# Designing a minibinder for a DUF4160 protein

The target is a DUF4160 domain-containing protein from Leptolyngbyaceae.

Target sequence: MVPTLLQTGDIRILVYPGDHPPIHVHVVTKDRSLEVKINISGSEPIEMRPAKDERMKTTAKHTRQALKLCSDNLEMLRVGAEKYYAAQ

Starting binder: MSEKEKLYEEFKKRVNEIKEAYKNGASEEELDKAIDQFRKVLDEHEEKNPGENEAVFIKIRVLLRRLALLLAQ

Predicted starting complex, target first:
């Protein structure tokens, strides 16, 4: 089961089992056409490049929305992600 | 100036150019196209030198994040 930490409009912010540090979230559209990883380990969330074996695409607009949502909700997202991984 | 410092300054200059375009009324489409090009060039540099340049790429990603938040106002 993949928990949704936040859902607003067409965007969901998720954590996946087996994700590796640094602590990050996946910000996806409802239709799953766009996905971006956002590093939430520091005071300023930043976009992470996909790993070589990952296939995900984003746009400047989606990434901008993701960065704003993660910045505005940083503590809640970090607590939620940490709680999820502590329960695994 | 080291190669890492030159790389950071090059991206910082590009961020400033996008900021100026925004101030001068560039359309959302024009700004997004410039940002997508920025992101493509950044991804190419990171792919060539993973690990050794991680700190400079993080700094560049912070510049991009700050630009993104400015444009999201």
């Amino acid at each position: 089961m993949v928990p949704t930490l936040l859902q607003t409009g067409d965007i969901r912010i998720l954590v996946y089992p087996g994700d590796h540090p640094p602590i990050h979230v996946h910000v996806v559209t409802k239709d799953r056409s766009l996905e971006v990883k956002i590093n939430i380990s520091g005071s300023e969330p930043i976009e992470m490049r996909p790993a070589k074996d990952e296939r995900m695409k984003t746009t400047a607009k989606h990434t901008r929305q993701a960065l704003k949502l993660c910045s505005d909700n940083l503590e809640m997202l970090r607590v939620g992600a940490e709680k999820y991984y502590a329960a695994q | 100036m080291s190669e890492k410092e030159k790389l950071y300054e090059e991206f910082k200059k590009r961020v400033n150019e996008i900021k100026e375009a925004y101030k001068n009324g560039a359309s959302e489409e024009e700004l997004d196209k410039a940002i997508d090009q920025f992101r493509k060039v950044l991804d190419e540099h990171e792919e060539k030198n993973p690990g050794e340049n991680e700190a400079v790429f993080i700094k560049i990603r912070v510049l991009l994040r700050r630009l993104a938040l400015l444009l999201a106002q």

All structures and binding effects described here come from computation, not from measurement.

## Round 1

What does R65S, on the binder's helix 3, do to binding? The predicted effect is strongly positive. The arginine forms a salt bridge with target E44 and a hydrogen bond with S71, and touches P45 and L67. Serine gives up all but the L67 contact, but meets target I46 and hydrogen-bonds to the backbone of target E47. A small polar side chain probably lets the helix settle against this loop. The variant becomes the template.

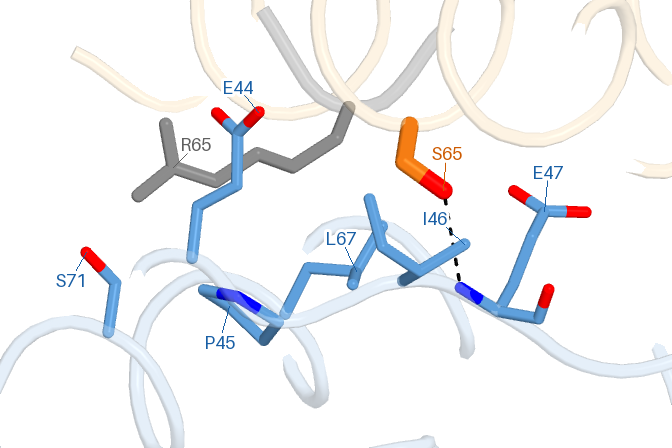
R65S beside target E44, I46, E47 and L67, with the old side chain in gray, the new one in orange and target residues in blue. Throughout, dashed lines are the polar contacts of just the one model drawn; a bond that most other predictions lack is treated as absent in the text.

## Round 2

How does L71G, near the end of helix 3, fare? It scores below the template and is dropped. Leucine and glycine alike only graze target R64, so contacts at this position explain little. Glycine's flexibility may destabilize the helix, and binder R61 does lose touch with target E47 and M48.

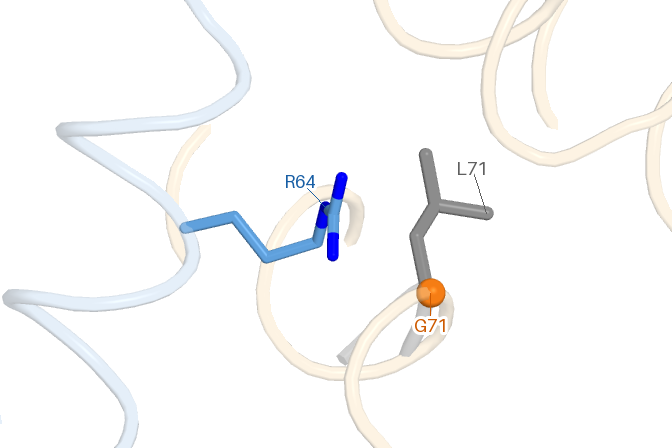
L71G near target R64.

## Round 3

What happens with D36E on helix 2? The mutation is predicted to be neutral, so the template stays. Like aspartate, glutamate touches target A60 and hydrogen-bonds to its backbone, and it also reaches T59. The preserved hydrogen bond may matter more than side-chain length.

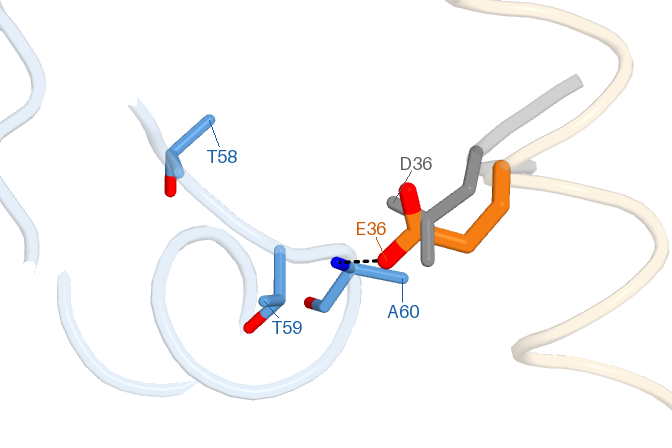
D36E with target T58, T59 and A60.

## Round 4

And the same substitution further along helix 2, D43E? This variant is expected to be a stronger binder and becomes the template. Aspartate rests against target P50 and R55, whereas glutamate has no lasting partner. Any benefit therefore seems indirect: binder R39 gains a hydrogen bond to target T63, and binder E46 gains a salt bridge and a backbone hydrogen bond with target R49. Glutamate also suits a helix better than aspartate does.

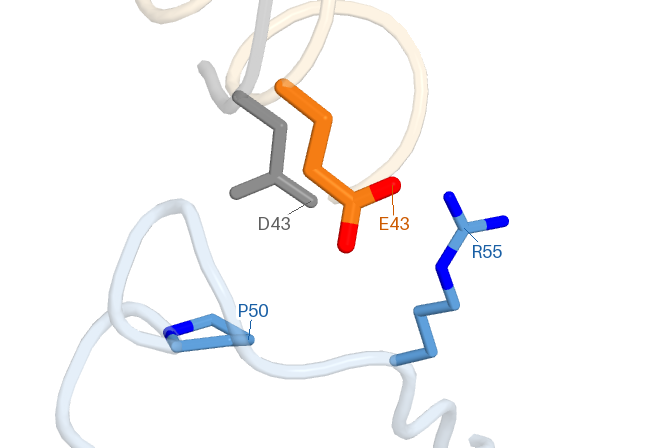
D43E near target P50 and R55.

## Round 5

What does D32L/I35L/L69A/A72E do across helices 2 and 3? It is predicted to diminish binding sharply and is discarded. Binder L32 cannot keep aspartate's salt bridge with target R64, and A69 loses leucine's contacts with target P45 and L67. Binder L35 still touches target A60, and E72 forms its own salt bridge with R64. The lost charge pair and hydrophobic contacts are plausible causes, but no mutation is tested alone.

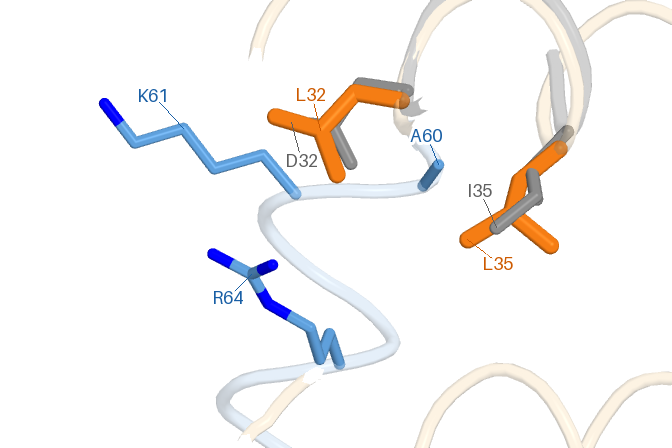
D32L/I35L with target A60, K61 and R64.

## Round 6

How does A68R on helix 3 compare? It scores level with the template and is not kept. Alanine only brushes target R64 and L67, while arginine lies against T63, R64 and L67 and forms a salt bridge with target E47. However, binder I35 and D36 both let go of target A60, so the gains and losses may cancel.

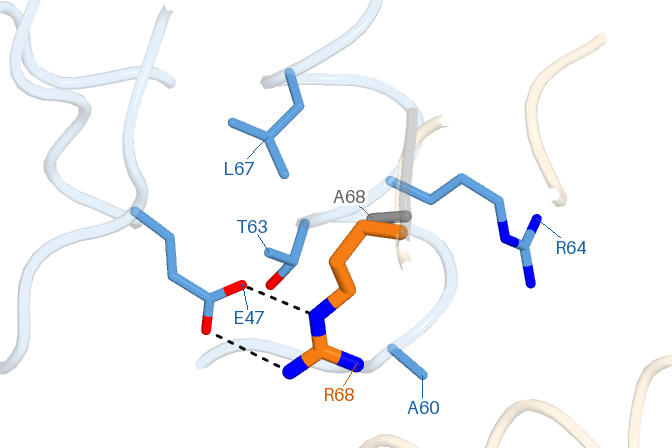
A68R among target E47, A60, T63, R64 and L67.

## Round 7

What comes of D32E/G51W/R61Y/L69Y? The predicted effect is negative, and the template is unchanged. Binder E32 keeps the salt bridge with target R64, and W51, in a loop, just skims target R49. Binder Y61 stays against the target's loop but loses arginine's salt bridge with target E47. Binder Y69 keeps touching target L67, reaches E44 and hydrogen-bonds to the P45 backbone. Removing the charge at 61 may contribute, though the four effects cannot be separated.

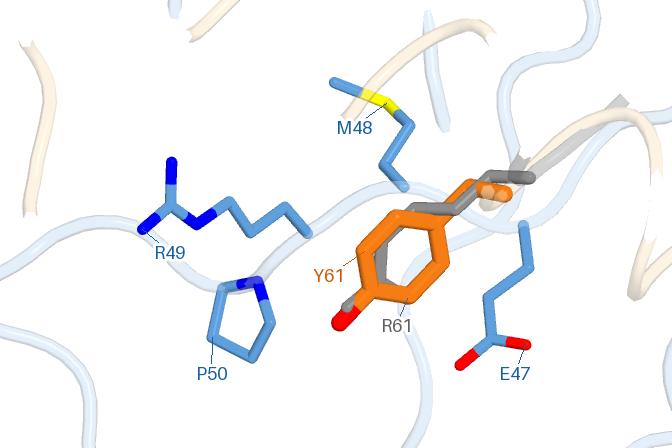
R61Y beside target E47, M48, R49 and P50.

## Round 8

Where does D32Q/D36I/R39T/A72Y land? It scores far below the template and is set aside. The variant cannot be placed reliably on the target, so only the old contacts offer clues. In the template, binder D32 pairs with target R64, D36 hydrogen-bonds to the A60 backbone, and R39 pairs with target E47. Removing these charges together, while putting a large ring where A72 meets target R64 and K68, may disrupt too much at once.

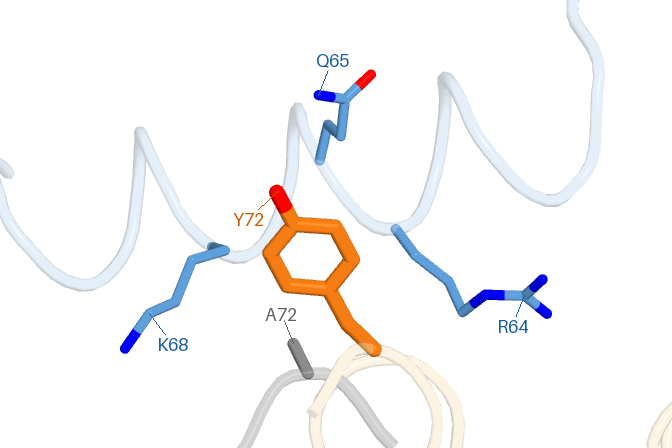
A72Y with target R64, Q65 and K68.

## Round 9

Does K40A on helix 2 change anything? It is predicted to be neutral and is not carried forward. Neither lysine nor alanine makes steady contact with the target, which probably explains the tolerance.

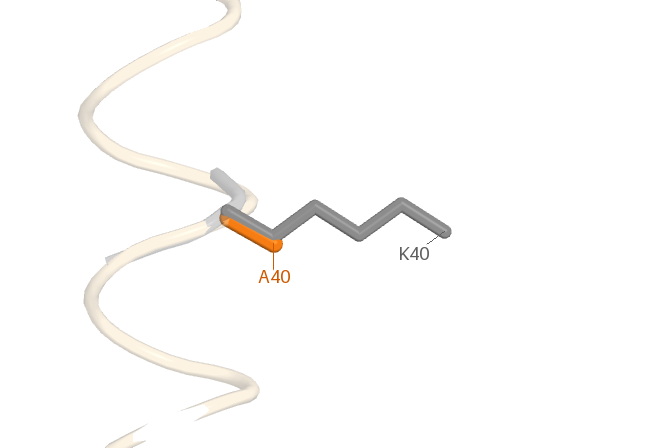
K40A, with no target residue close enough to draw.

## Round 10

What about E52K, a charge reversal in the binder's loop between helices 2 and 3? Predicted binding is essentially unchanged, and so is the template. Neither side chain engages the target, so charge here seems to matter little.

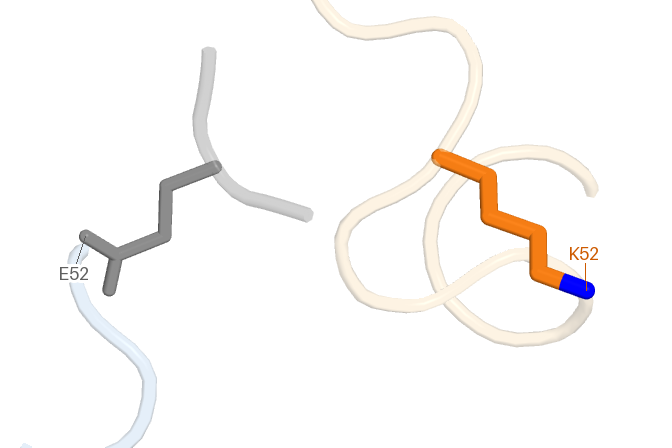
E52K, with the old binder laid onto the new pose and no target residue close enough to draw.

## Round 11

How does the binder respond to E9A/E47D/K59E/L71I, spread over all three helices? The set is predicted to be beneficial, and all four mutations enter the template. Binder E47 only grazes target R49, but D47 forms salt bridges with target K52 and R55, and binder E43 now pairs with R55 too. Binder I71 sits more firmly against target R64 than leucine does, while positions 9 and 59 have no steady partner before or after. Matching acids to this basic patch may help, but the credit belongs to the set.

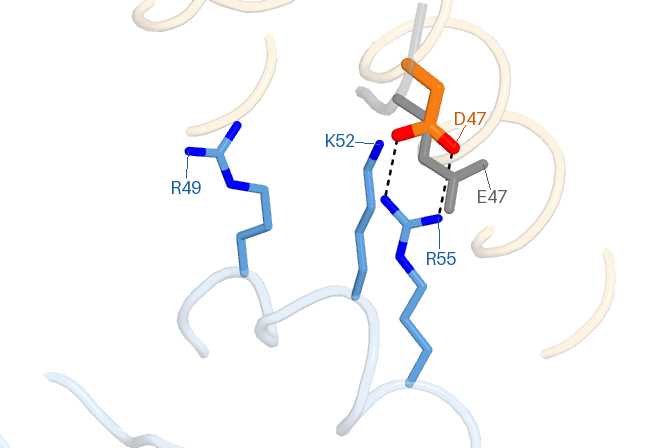
Binder E47D with target R49, K52 and R55.

## Round 12

What follows from E28N/R61N/S65W/A68W? The variant is expected to be a much weaker binder and is dropped. No dependable complex emerges. The mutations remove the acid that pairs binder E28 with target R64, and shorten the side chain with which binder R61 lies along target E47, M48 and R49. They also put tryptophans at two small interface positions, so crowding is a reasonable but untested explanation.

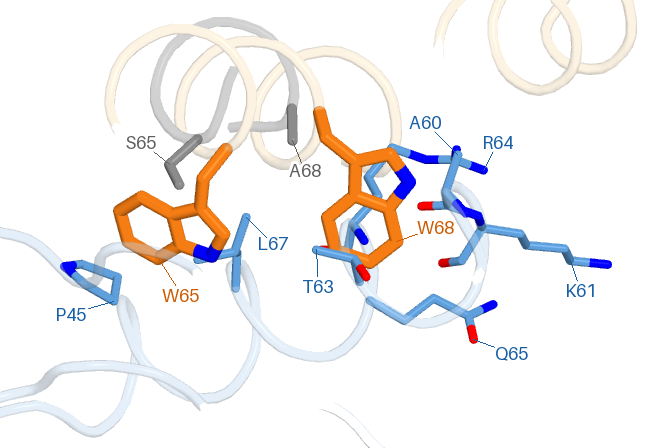
S65W/A68W laid onto the earlier design's pose, near target P45, T63, R64 and L67.

## Round 13

What does reversing a charge on helix 2 with E43K do? The predicted effect is negligible, so glutamate stays. Lysine loses the salt bridge with target R55, but touches P50, R55 and M56 and hydrogen-bonds to the backbone of target E54. Binder D47 meanwhile switches from target K52 and R55 to R49. This edge of the interface appears able to rearrange, with no single pairing essential.

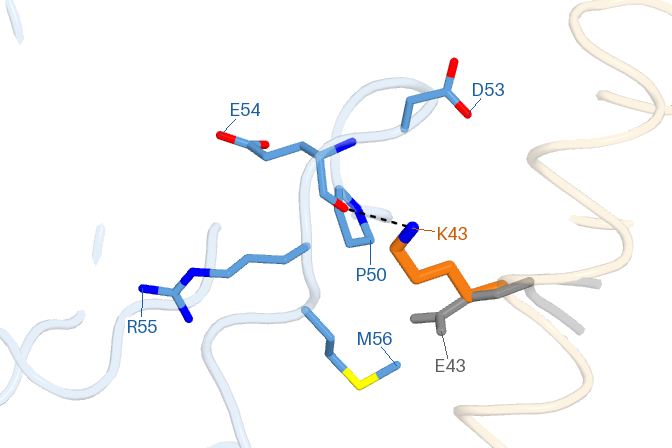
E43K with target P50, E54, R55 and M56.

## Round 14

How does D36Q, which removes a charge from helix 2, fare? It scores about the same as the template and is not adopted. Glutamine leans on target T59 rather than A60, yet keeps the hydrogen bond to the A60 backbone. Together with D36E, this suggests that hydrogen bonding counts for more here than charge.

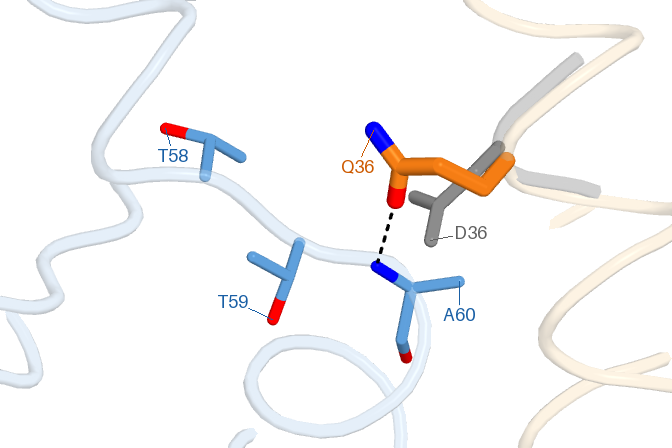
D36Q with target T58, T59 and A60.

## Round 15

What happens when A68Y puts a ring on helix 3? It is predicted to be deleterious, and alanine stays. Alanine touches target R64, while tyrosine spreads over A60, T63, R64 and L67, and binder R61 loses contact with target E47. Unlike the flexible arginine of round 6, the rigid ring may crowd the site without offering a salt bridge in return.

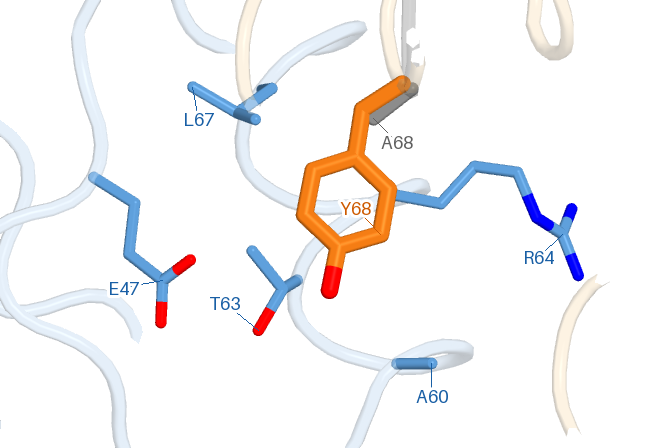
A68Y among target E47, A60, T63, R64 and L67.

## Round 16

What is the effect of D36L on helix 2? It is predicted to diminish binding and is not kept. Leucine cannot take over aspartate's hydrogen bond to the backbone of target A60, and it makes no steady target contact at all. Since glutamate and glutamine both keep that bond and are tolerated, its loss is the likely cause.

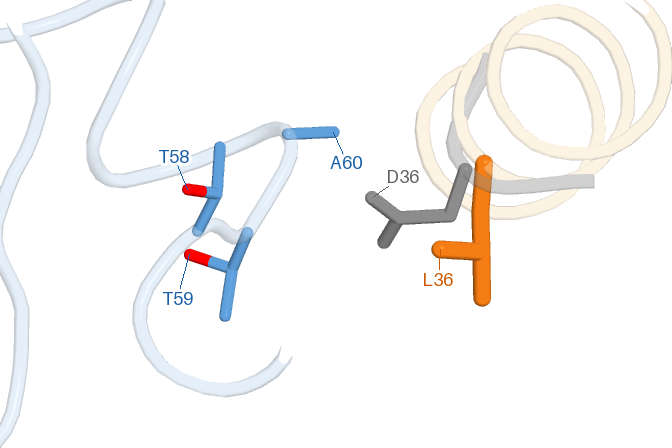
D36L near target T58, T59 and A60.

## Round 17

How does S65L on helix 3 compare? It scores below the template, which keeps its serine. Leucine touches target E44, P45 and L67, much as the original arginine does, and gives up both the I46 contact and the hydrogen bond to the target E47 backbone. Both larger residues thus seem to miss the close fit that serine achieves.

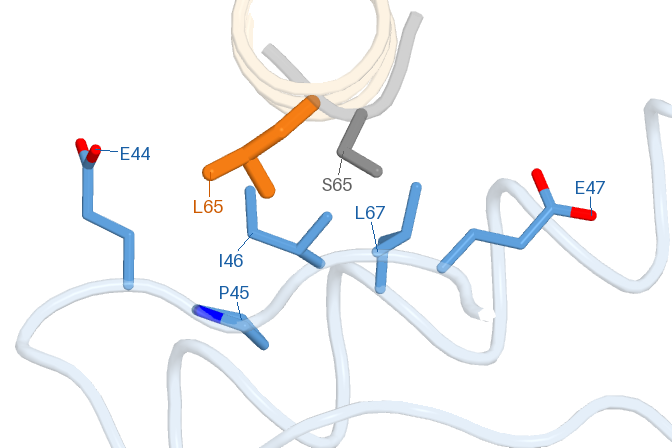
S65L beside target E44, P45, I46, E47 and L67.

## Round 18

What does I35W/R39E/R61D/S65R bring? The predicted effect is strongly negative, and the template stands. The binder's placement is too uncertain to read new contacts. Binder R39 and R61 both engage target E47 in the template, so acids in their place would probably repel it. The set also adds bulk next to target A60 and undoes round 1, leaving several possible causes.

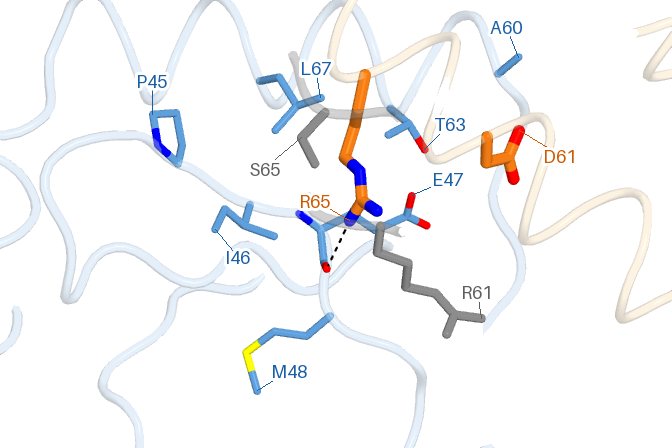
R61D/S65R with target P45, I46, E47, M48 and L67.

## Round 19

What about R61K on helix 3? The mutation is predicted to be neutral, and arginine is retained. Arginine lies along target E47, M48 and R49. Lysine loses M48 but keeps the other contacts and forms a salt bridge with E47, suggesting that either long, positive side chain can serve.

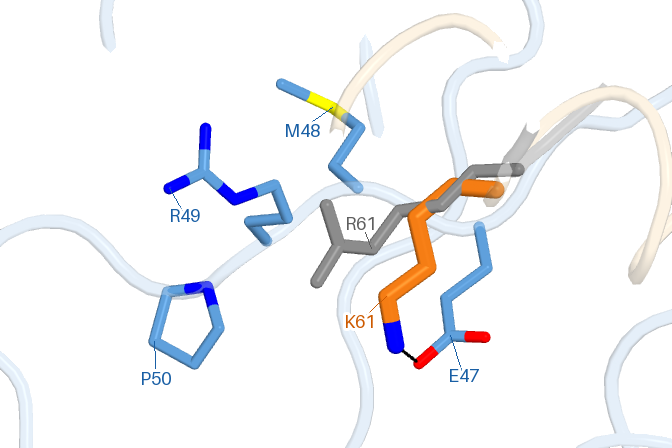
R61K beside target E47, M48, R49 and P50.

## What this target wants from a binder

The best design is the template from round 11, carrying E9A/D43E/E47D/K59E/R65S/L71I. It scores far above the starting binder, and its interface is modelled with confidence.

Final binder: MSEKEKLYAEFKKRVNEIKEAYKNGASEEELDKAIDQFRKVLEEHEDKNPGENEAVFIEIRVLLSRLALLIAQ

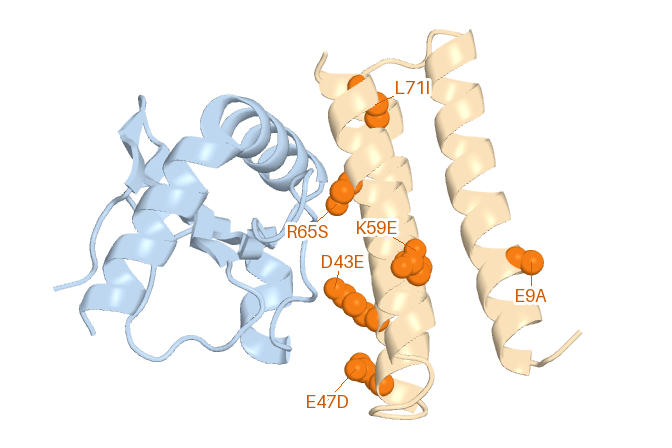
The final complex, with the target in pale blue, the binder in pale orange and side chains that differ from the start as orange spheres.

Binder helices 2 and 3 carry the interface. The predictions most clearly favor a small polar residue at binder position 65, where serine fits against target I46 and L67 and hydrogen-bonds to the E47 backbone. At position 36 they favor a side chain that can hydrogen-bond to the target A60 backbone, with aspartate, glutamate and glutamine all serving.

The favored designs also match the target's charges. Binder E28 and D32 pair with target R64, and binder R66 with target E44. Binder R39 and R61 flank target E47, and lysine can stand in at 61. Binder E43 and D47 face the basic patch of target K52 and R55, although lysine is tolerated at 43. Nonpolar contacts complete the interface: binder I35 meets target A60, V62 meets I46, L69 meets P45 and L67, and A68, I71 and A72 lie against R64. Most of these positions are never changed alone, so their individual worth is less certain.

The predictions disfavor arginine or leucine at binder position 65, leucine at 36, tyrosine at 68 and glycine at 71. They also disfavor the combinations that strip away several charged contacts while adding bulk. A larger contact area is not enough by itself: this target appears to reward a close fit, backbone hydrogen bonds and complementary charge.